# Editing a nanobody against a bacterial DUF3368 domain

The surface this nanobody covered on its target, a bacterial DUF3368 domain-containing protein, was a patchwork of helices, strands and loops. Every structure and outcome here was computed: a modelled interface, rather than an assay, decided each verdict.

Target: MNQVVVADAGPLIALARIDRLSLLASLYESVQVPETVLVELCVDSGRPGARVLSAALARGVIQPQALAPGAEAELARLCLSLDAGEASAILLAEQTDCRFLLIDERRGRDVARRRGLPVVGLAGVLLAAKRSGLLESVGPLLADLSHQGYRLADALVAEVLRLAGEADRSS

Starting nanobody: QVQLQESGGGLVQAGGSLRLSCAVSGITVSSAIMYWYRQAPGKQRELVAIILTVGVKIYADSAKGRFTISRDNTKNTVYLQMDNLKPEDTAVYYCNALINNRNYWGQGTQVTVSS

Predicted structure:
């Protein structure tokens, strides 16, 4: 069973900000990140978010990956409509035959699905973590993400809470 | 076909310096993500430093400020400059290349820091 996950920047930043990046190592055998995403996140800058990602790299929670040679033309084409991190993540996901691409941005998700890639968002990772016994609840984490400005559609949040058995109940 | 050969290890007094080399054949070093790892007796192997294909360098906390990873593309070689060595730096140091989704490992070189 393929346990390789390819991750875009947004979900990684979000997990880092709620101090849950380690869930990736607990759930998945390998989490790969394109070098382009790491450059965009300024992992060598010493900033607090960069330090969390640098530590994750040092501990092997996430692994850097370069695109295979010859990807330059296709990367340039994707970058006409996507940022370089998203475009790189899509191409890397194709090159690795990954279990899924972890990506939340709508255009990037749409492009990935049209190219035949399985996609999962951050909320799906949190749900998987609860189902694996790594989290007692996803609701507080989704609320924390929202409070910190990580935008998830209300319908998505509601659906994830329903699937987790945490739907809002007044009684 | 891809081969990594570490050298430059040895015995050194605390506070001293060593420069490790990793000679690479079978691939161009600048096309790979290059790593230094170390493993002390009875411990898990741990990351020391990474140099990305684009030249960005990443260090473990234990190495920051004392160790420097670099590469020389003309010699197809990666280096680890280790300064202000401490007894806890004693380990076998391994070079690793990640290219085309494959990892290649050297045999390791022993570094021993006397107190």

Numbering runs sequentially along each chain, with no antibody scheme. At the start, binder Ile33 and Leu52 lay against target Glu35 and Pro64, and binder Thr53 hydrogen-bonded to Glu35. The binder's CDR3 met target Gln32 and Gln65, while its Ile58 and Leu47 rested on target Leu57 and Ala58. Each mutant was built on the best design so far, the incumbent, and compared with it.

## 1. Leu98 to Asn, Asn100 to Phe

With Leu98 to Asn and Asn100 to Phe, both in CDR3, the binder was predicted to grip the target better. Leu98 had simply leaned on target Gln65, whereas Asn hydrogen-bonded to it. Asn100 had grazed target Pro69, while the larger Phe spread across target Gln65, Ala68, Gln95 and Thr96. Either could have helped, and both were carried forward.

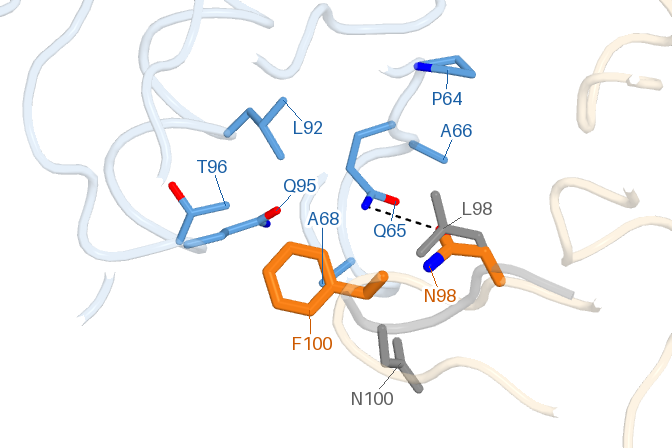
Leu98 to Asn and Asn100 to Phe near target Gln65, Ala68, Gln95 and Thr96, with old side chains gray, new ones orange and target residues blue. Only one of the repeated predictions is pictured each time, with dashes for its possible hydrogen bonds; the text goes by what most predictions agree on, which may be fewer bonds.

## 2. Tyr35 to Trp

Tyr35 to Trp, in CDR1, rendered the binder less potent in the prediction. Trp pressed on target Pro64, which Tyr had only brushed, but the pose shifted. Binder Leu52 lost Pro64 as binder Ile58 picked up target Leu38, so the bigger ring may have displaced useful packing.

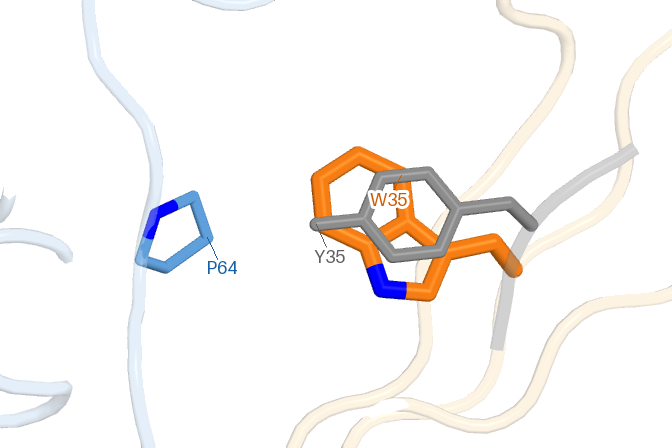
Tyr35 to Trp beside target Pro64.

## 3. Val54 to Pro, Asn98 to Asp

Checked in silico, Val54 to Pro with Asn98 to Asp looked like a downgrade. Position 54, in CDR2, was peripheral before and after. Asp98 lost the hydrogen bond to target Gln65, perhaps because a carboxylate cannot donate as an amide does. Binder Leu52 also left target Pro64, so the cause stayed uncertain.

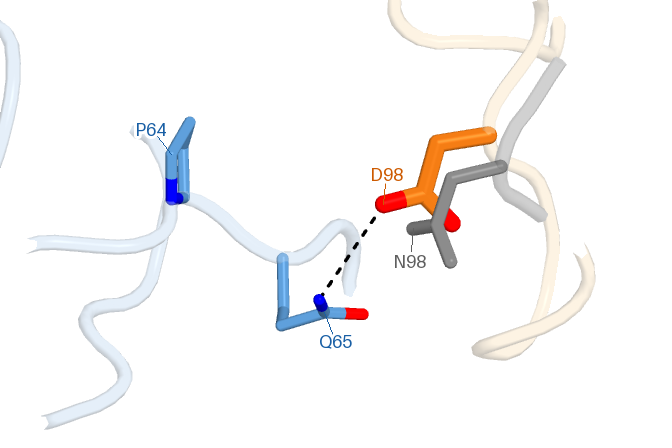
Asn98 to Asp near target Pro64 and Gln65.

## 4. Ile33 to Phe, Ile58 to Lys, Asn98 to His

When Ile33 to Phe, Ile58 to Lys and Asn98 to His were applied, predicted binding fell sharply. Locally, each looked reasonable: Phe33 in CDR1 added target Ala66, Lys58 in CDR2 formed a salt bridge with target Asp44, and His98 kept the bond to target Gln65. However, binder Leu52 lost its packing on target Pro64, and binder Thr53 its packing on target Glu35. The larger side chains may have unsettled the existing fit.

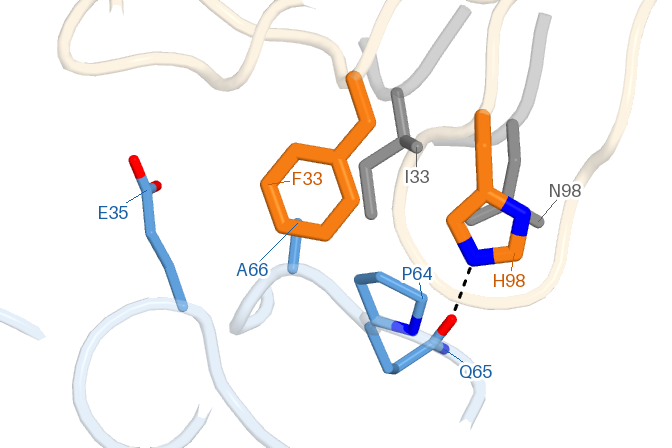
Ile33 to Phe and Asn98 to His with target Glu35, Pro64, Gln65 and Ala66.

## 5. Thr53 to Asp

The thing to know about Thr53 to Asp is that it greatly weakened the modelled interaction. This CDR2 threonine had held target Glu35 through backbone and side-chain hydrogen bonds, plus packing. Asp kept the backbone bond but traded the rest for a negative charge beside the glutamate, and that repulsion probably added to the loss.

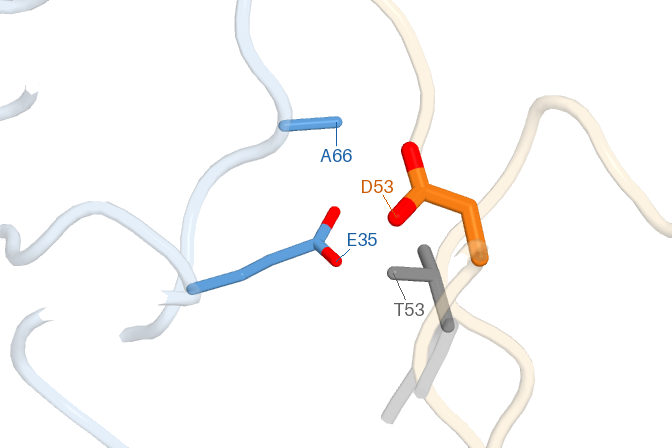
Thr53 to Asp near target Glu35 and Ala66.

## 6. Thr53 to Tyr, Val56 to Trp, Asn98 to His

With Thr53 to Tyr, Val56 to Trp and Asn98 to His, the predicted grip was far worse. The old side chains had engaged target Glu35, Asp44 and Gln65, respectively. The mutant could not be placed reliably, leaving no new contacts to interpret. Crowding from large rings in CDR2 was one possibility.

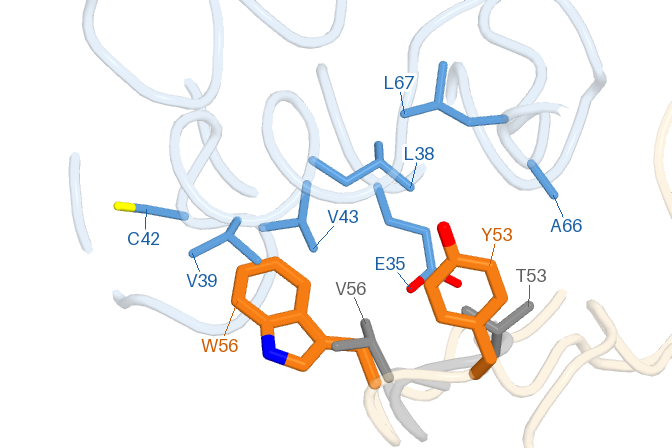
Thr53 to Tyr and Val56 to Trp with target residues including Glu35, Leu38, Val39 and Val43.

## 7. Ile33 to Arg, Leu52 to Arg, Tyr59 to Phe

Ile33 to Arg, Leu52 to Arg and Tyr59 to Phe left the binder far less potent by prediction, again without a trustworthy pose. Tyr59, in CDR2, had only skimmed target Ala58, but Ile33 and Leu52 had both packed against target Glu35 and Pro64. Long, charged arginines may have fitted that spot poorly despite the nearby acid.

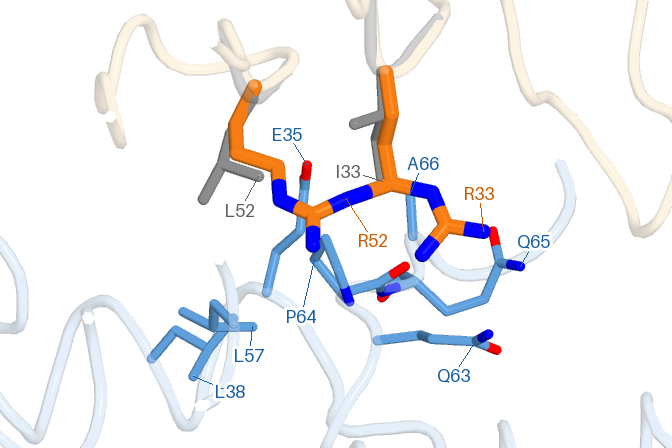
Ile33 to Arg and Leu52 to Arg, laid onto the earlier design's pose, near target Glu35, Leu38, Pro64 and Gln65.

## 8. Leu52 to Val

In silico, Leu52 to Val looked like a major downgrade. The shorter CDR2 side chain still met target Glu35 but no longer reached target Pro64. The pose moved, and binder Ile58 swapped target Leu57 for Leu38 and Cys42. Both side chains are hydrophobic, so leucine's length or shape seemed to be what mattered.

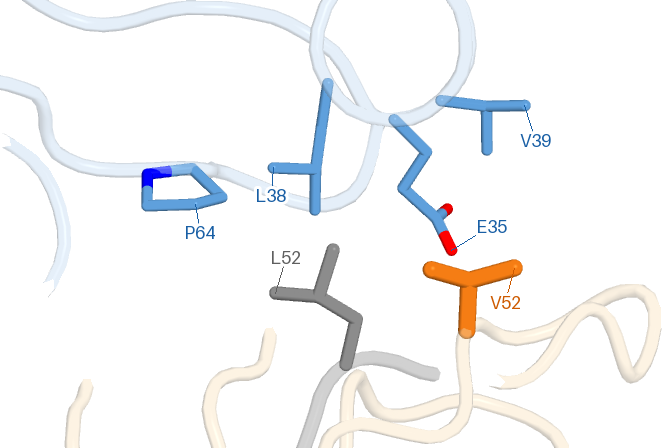
Leu52 to Val with target Glu35, Leu38, Val39 and Pro64.

## 9. Asn103 to Gln

Once Asn103 to Gln was applied, computed binding went up. This CDR3 position made no lasting contact with the target as either amide, so the contacts did not explain the gain. The mutant became the incumbent.

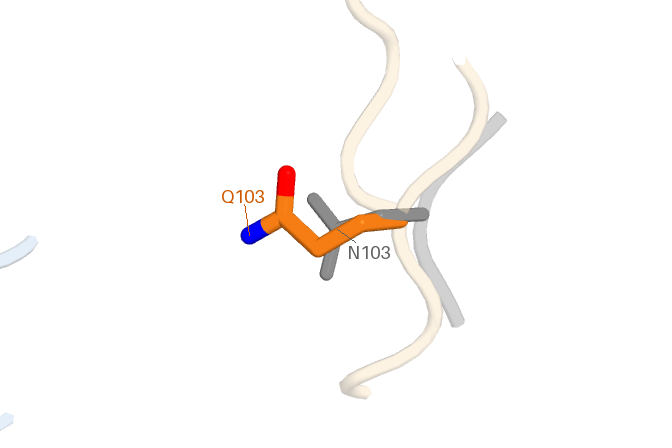
Asn103 to Gln, with no target residue close enough to draw.

## 10. Ser31 to Asp, Arg102 to Ser

The main point about Ser31 to Asp with Arg102 to Ser is that the pair weakened the predicted interaction. Neither position, in CDR1 and CDR3 respectively, consistently touched the target before or after. The binder became more negative and its Ile58 came off target Leu57, but any link between those changes was unclear.

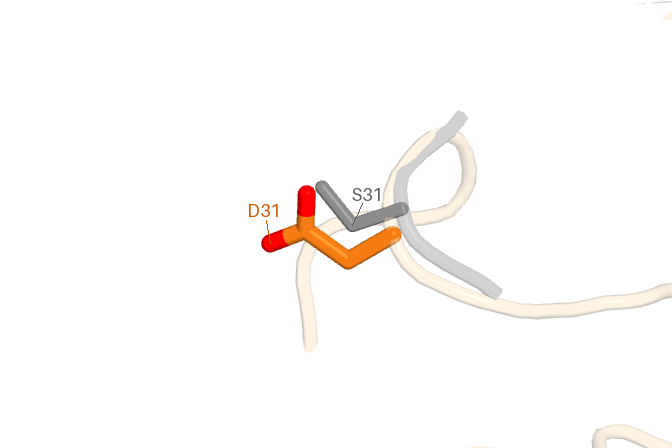
Ser31 to Asp, with no target residue within drawing range.

## 11. Val54 to Arg, Asn101 to Ser

With Val54 to Arg and Asn101 to Ser, the modelled binder gripped worse. Arg54 only grazed target Glu35, forming no salt bridge. In CDR3, the shorter Ser101 gave up asparagine's hydrogen bonds to target Gln32 and Gln65. That may have contributed, as may the loss of binder Leu52's contact with target Pro64.

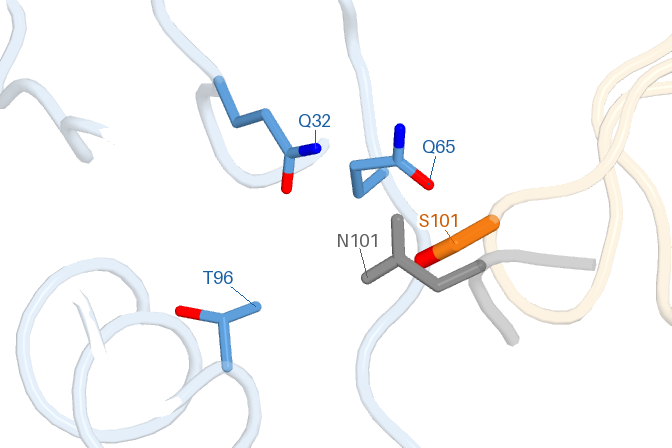
Asn101 to Ser near target Gln32, Gln65 and Thr96.

## 12. Ser31 to Asp, Ile58 to Tyr, Arg102 to Ser

Ser31 to Asp, Ile58 to Tyr and Arg102 to Ser together made the binder more potent in the prediction. Ile58 had sat on target Ser54 and Leu57, while the broad Tyr ring spanned the hydrophobic target residues Leu38, Val43 and Leu57. Binder Ile50, Leu52 and Val56 gained packing on target Leu57, Leu38 and Val39, respectively. Some contacts went, including binder Asn101's bond to target Gln32.

The other two edits still made no steady contact and had lost on this same incumbent in mutant 10, so Tyr58 made the difference. All three were carried forward.

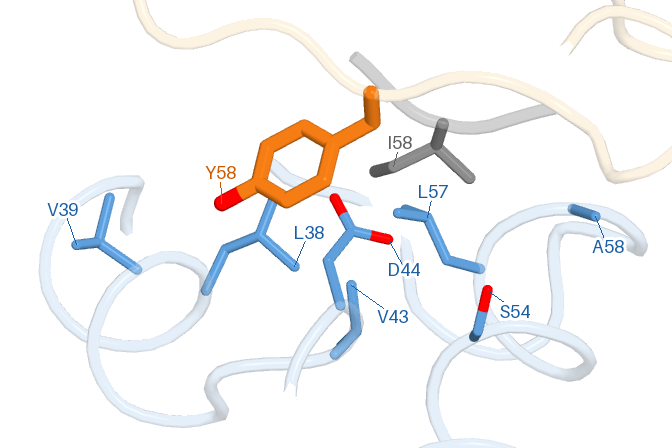
Ile58 to Tyr among target residues including Leu38, Val43, Ser54 and Leu57.

## 13. Ile33 to Tyr, Thr53 to Tyr, Asn98 to Ser

Run in silico, Ile33 to Tyr, Thr53 to Tyr and Asn98 to Ser looked like a severe downgrade. No dependable pose emerged. The edits replaced side chains that had held target Glu35, Pro64 and Gln65, all at once, so none could be singled out.

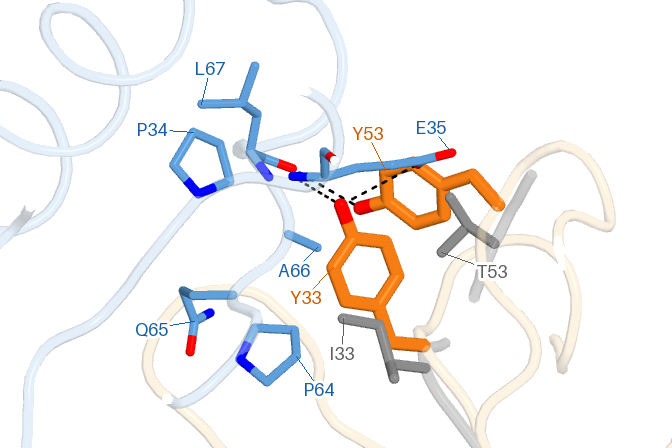
Ile33 to Tyr and Thr53 to Tyr near target Glu35, Pro64, Gln65 and Ala66.

## 14. Tyr58 to Leu

After Tyr58 to Leu, expected binding dropped steeply. Leu still packed against target Leu38 and Val43 but let go of target Leu57. It was apparently too small to cover the whole patch as the ring had.

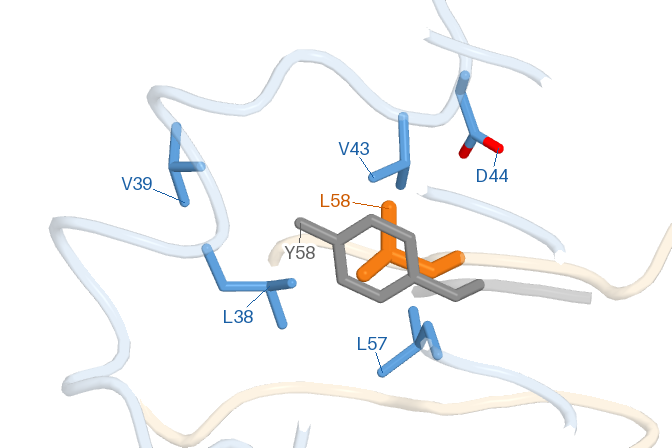
Tyr58 to Leu with target Leu38, Val43 and Leu57.

## 15. Asn98 to Pro

What to know about Asn98 to Pro is that it weakened the computed interaction a great deal. Pro lay against target Gln65 but could not donate a hydrogen bond, and it may also have distorted CDR3. Binder Val56 and Phe100 lost target Val39 and Pro69. Gains elsewhere, including a bond from binder Tyr35 to the backbone of target Pro64, did not compensate.

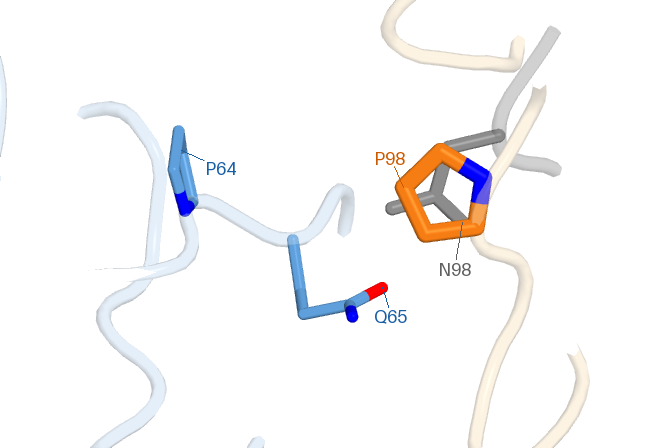
Asn98 to Pro beside target Pro64 and Gln65.

## 16. Ile50 to Val

With Ile50 to Val, the binder was predicted to hold the target less well. This CDR2 isoleucine had packed on target Leu57, while Val, one carbon smaller, made no steady contact. The missing reach was the likely cost.

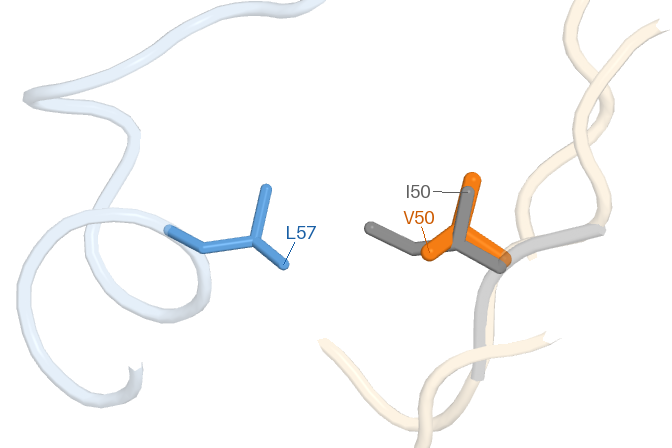
Ile50 to Val near target Leu57.

## 17. Tyr58 to Ile, Phe100 to Asn

Tyr58 to Ile and Phe100 to Asn, both returns to the starting residue, rendered the modelled binder much less potent. Ile58 only brushed target Ser54 and Leu57, and binder Leu52 and Val56 lost target Leu38 and Val39. Asn100 merely skimmed target Pro69, where Phe had packed. Losing either ring could have contributed.

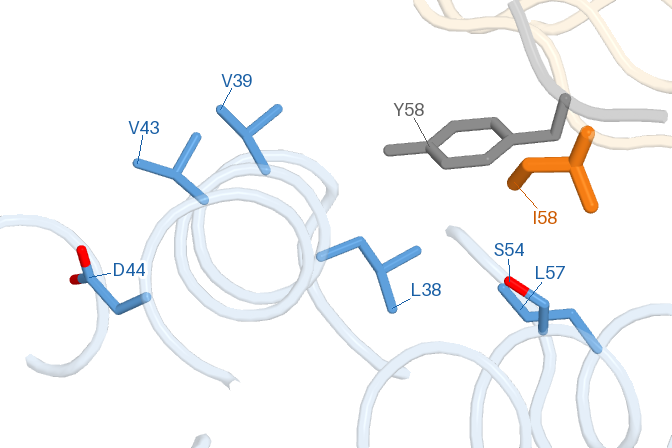
Tyr58 to Ile with target Leu38, Val43, Ser54 and Leu57.

## The final design

The overall best was mutant 12, carrying Ser31 to Asp, Ile58 to Tyr, Leu98 to Asn, Asn100 to Phe, Arg102 to Ser and Asn103 to Gln. It was predicted to bind far better than the start, with a confidently modelled interface that also included a salt bridge from binder framework Lys64 to target Asp44.

Final nanobody: QVQLQESGGGLVQAGGSLRLSCAVSGITVSDAIMYWYRQAPGKQRELVAIILTVGVKYYADSAKGRFTISRDNTKNTVYLQMDNLKPEDTAVYYCNANIFNSQYWGQGTQVTVSS

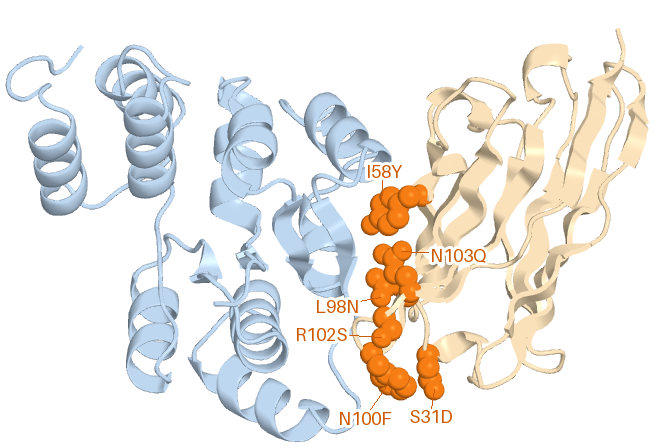
The final complex, with the target pale blue, the binder pale orange and side chains that differ from the start as orange spheres.

## What this target wants

The predictions favored hydrophobic side chains with enough reach to cover target Leu38, Val39, Val43 and Leu57. That meant an aromatic Tyr at binder position 58, supported by Ile50 and Val56, and a Leu at 52 that stretched across to target Pro64 alongside binder Ile33.

For the polar target residues, they favored neutral hydrogen-bonding partners: binder Thr53 for Glu35 and binder Asn98 for Gln65. Binder Phe100 added packing on target Pro69, although it was never tested alone.

They disfavored shrinking binder positions 50, 52 or 58, an acid facing target Glu35, Pro at 98 and Trp at 35. Bulky residues at 33 or 53 also fared badly, though only in combinations. New contacts did not rescue any mutant that lost binder Leu52's hold on target Pro64.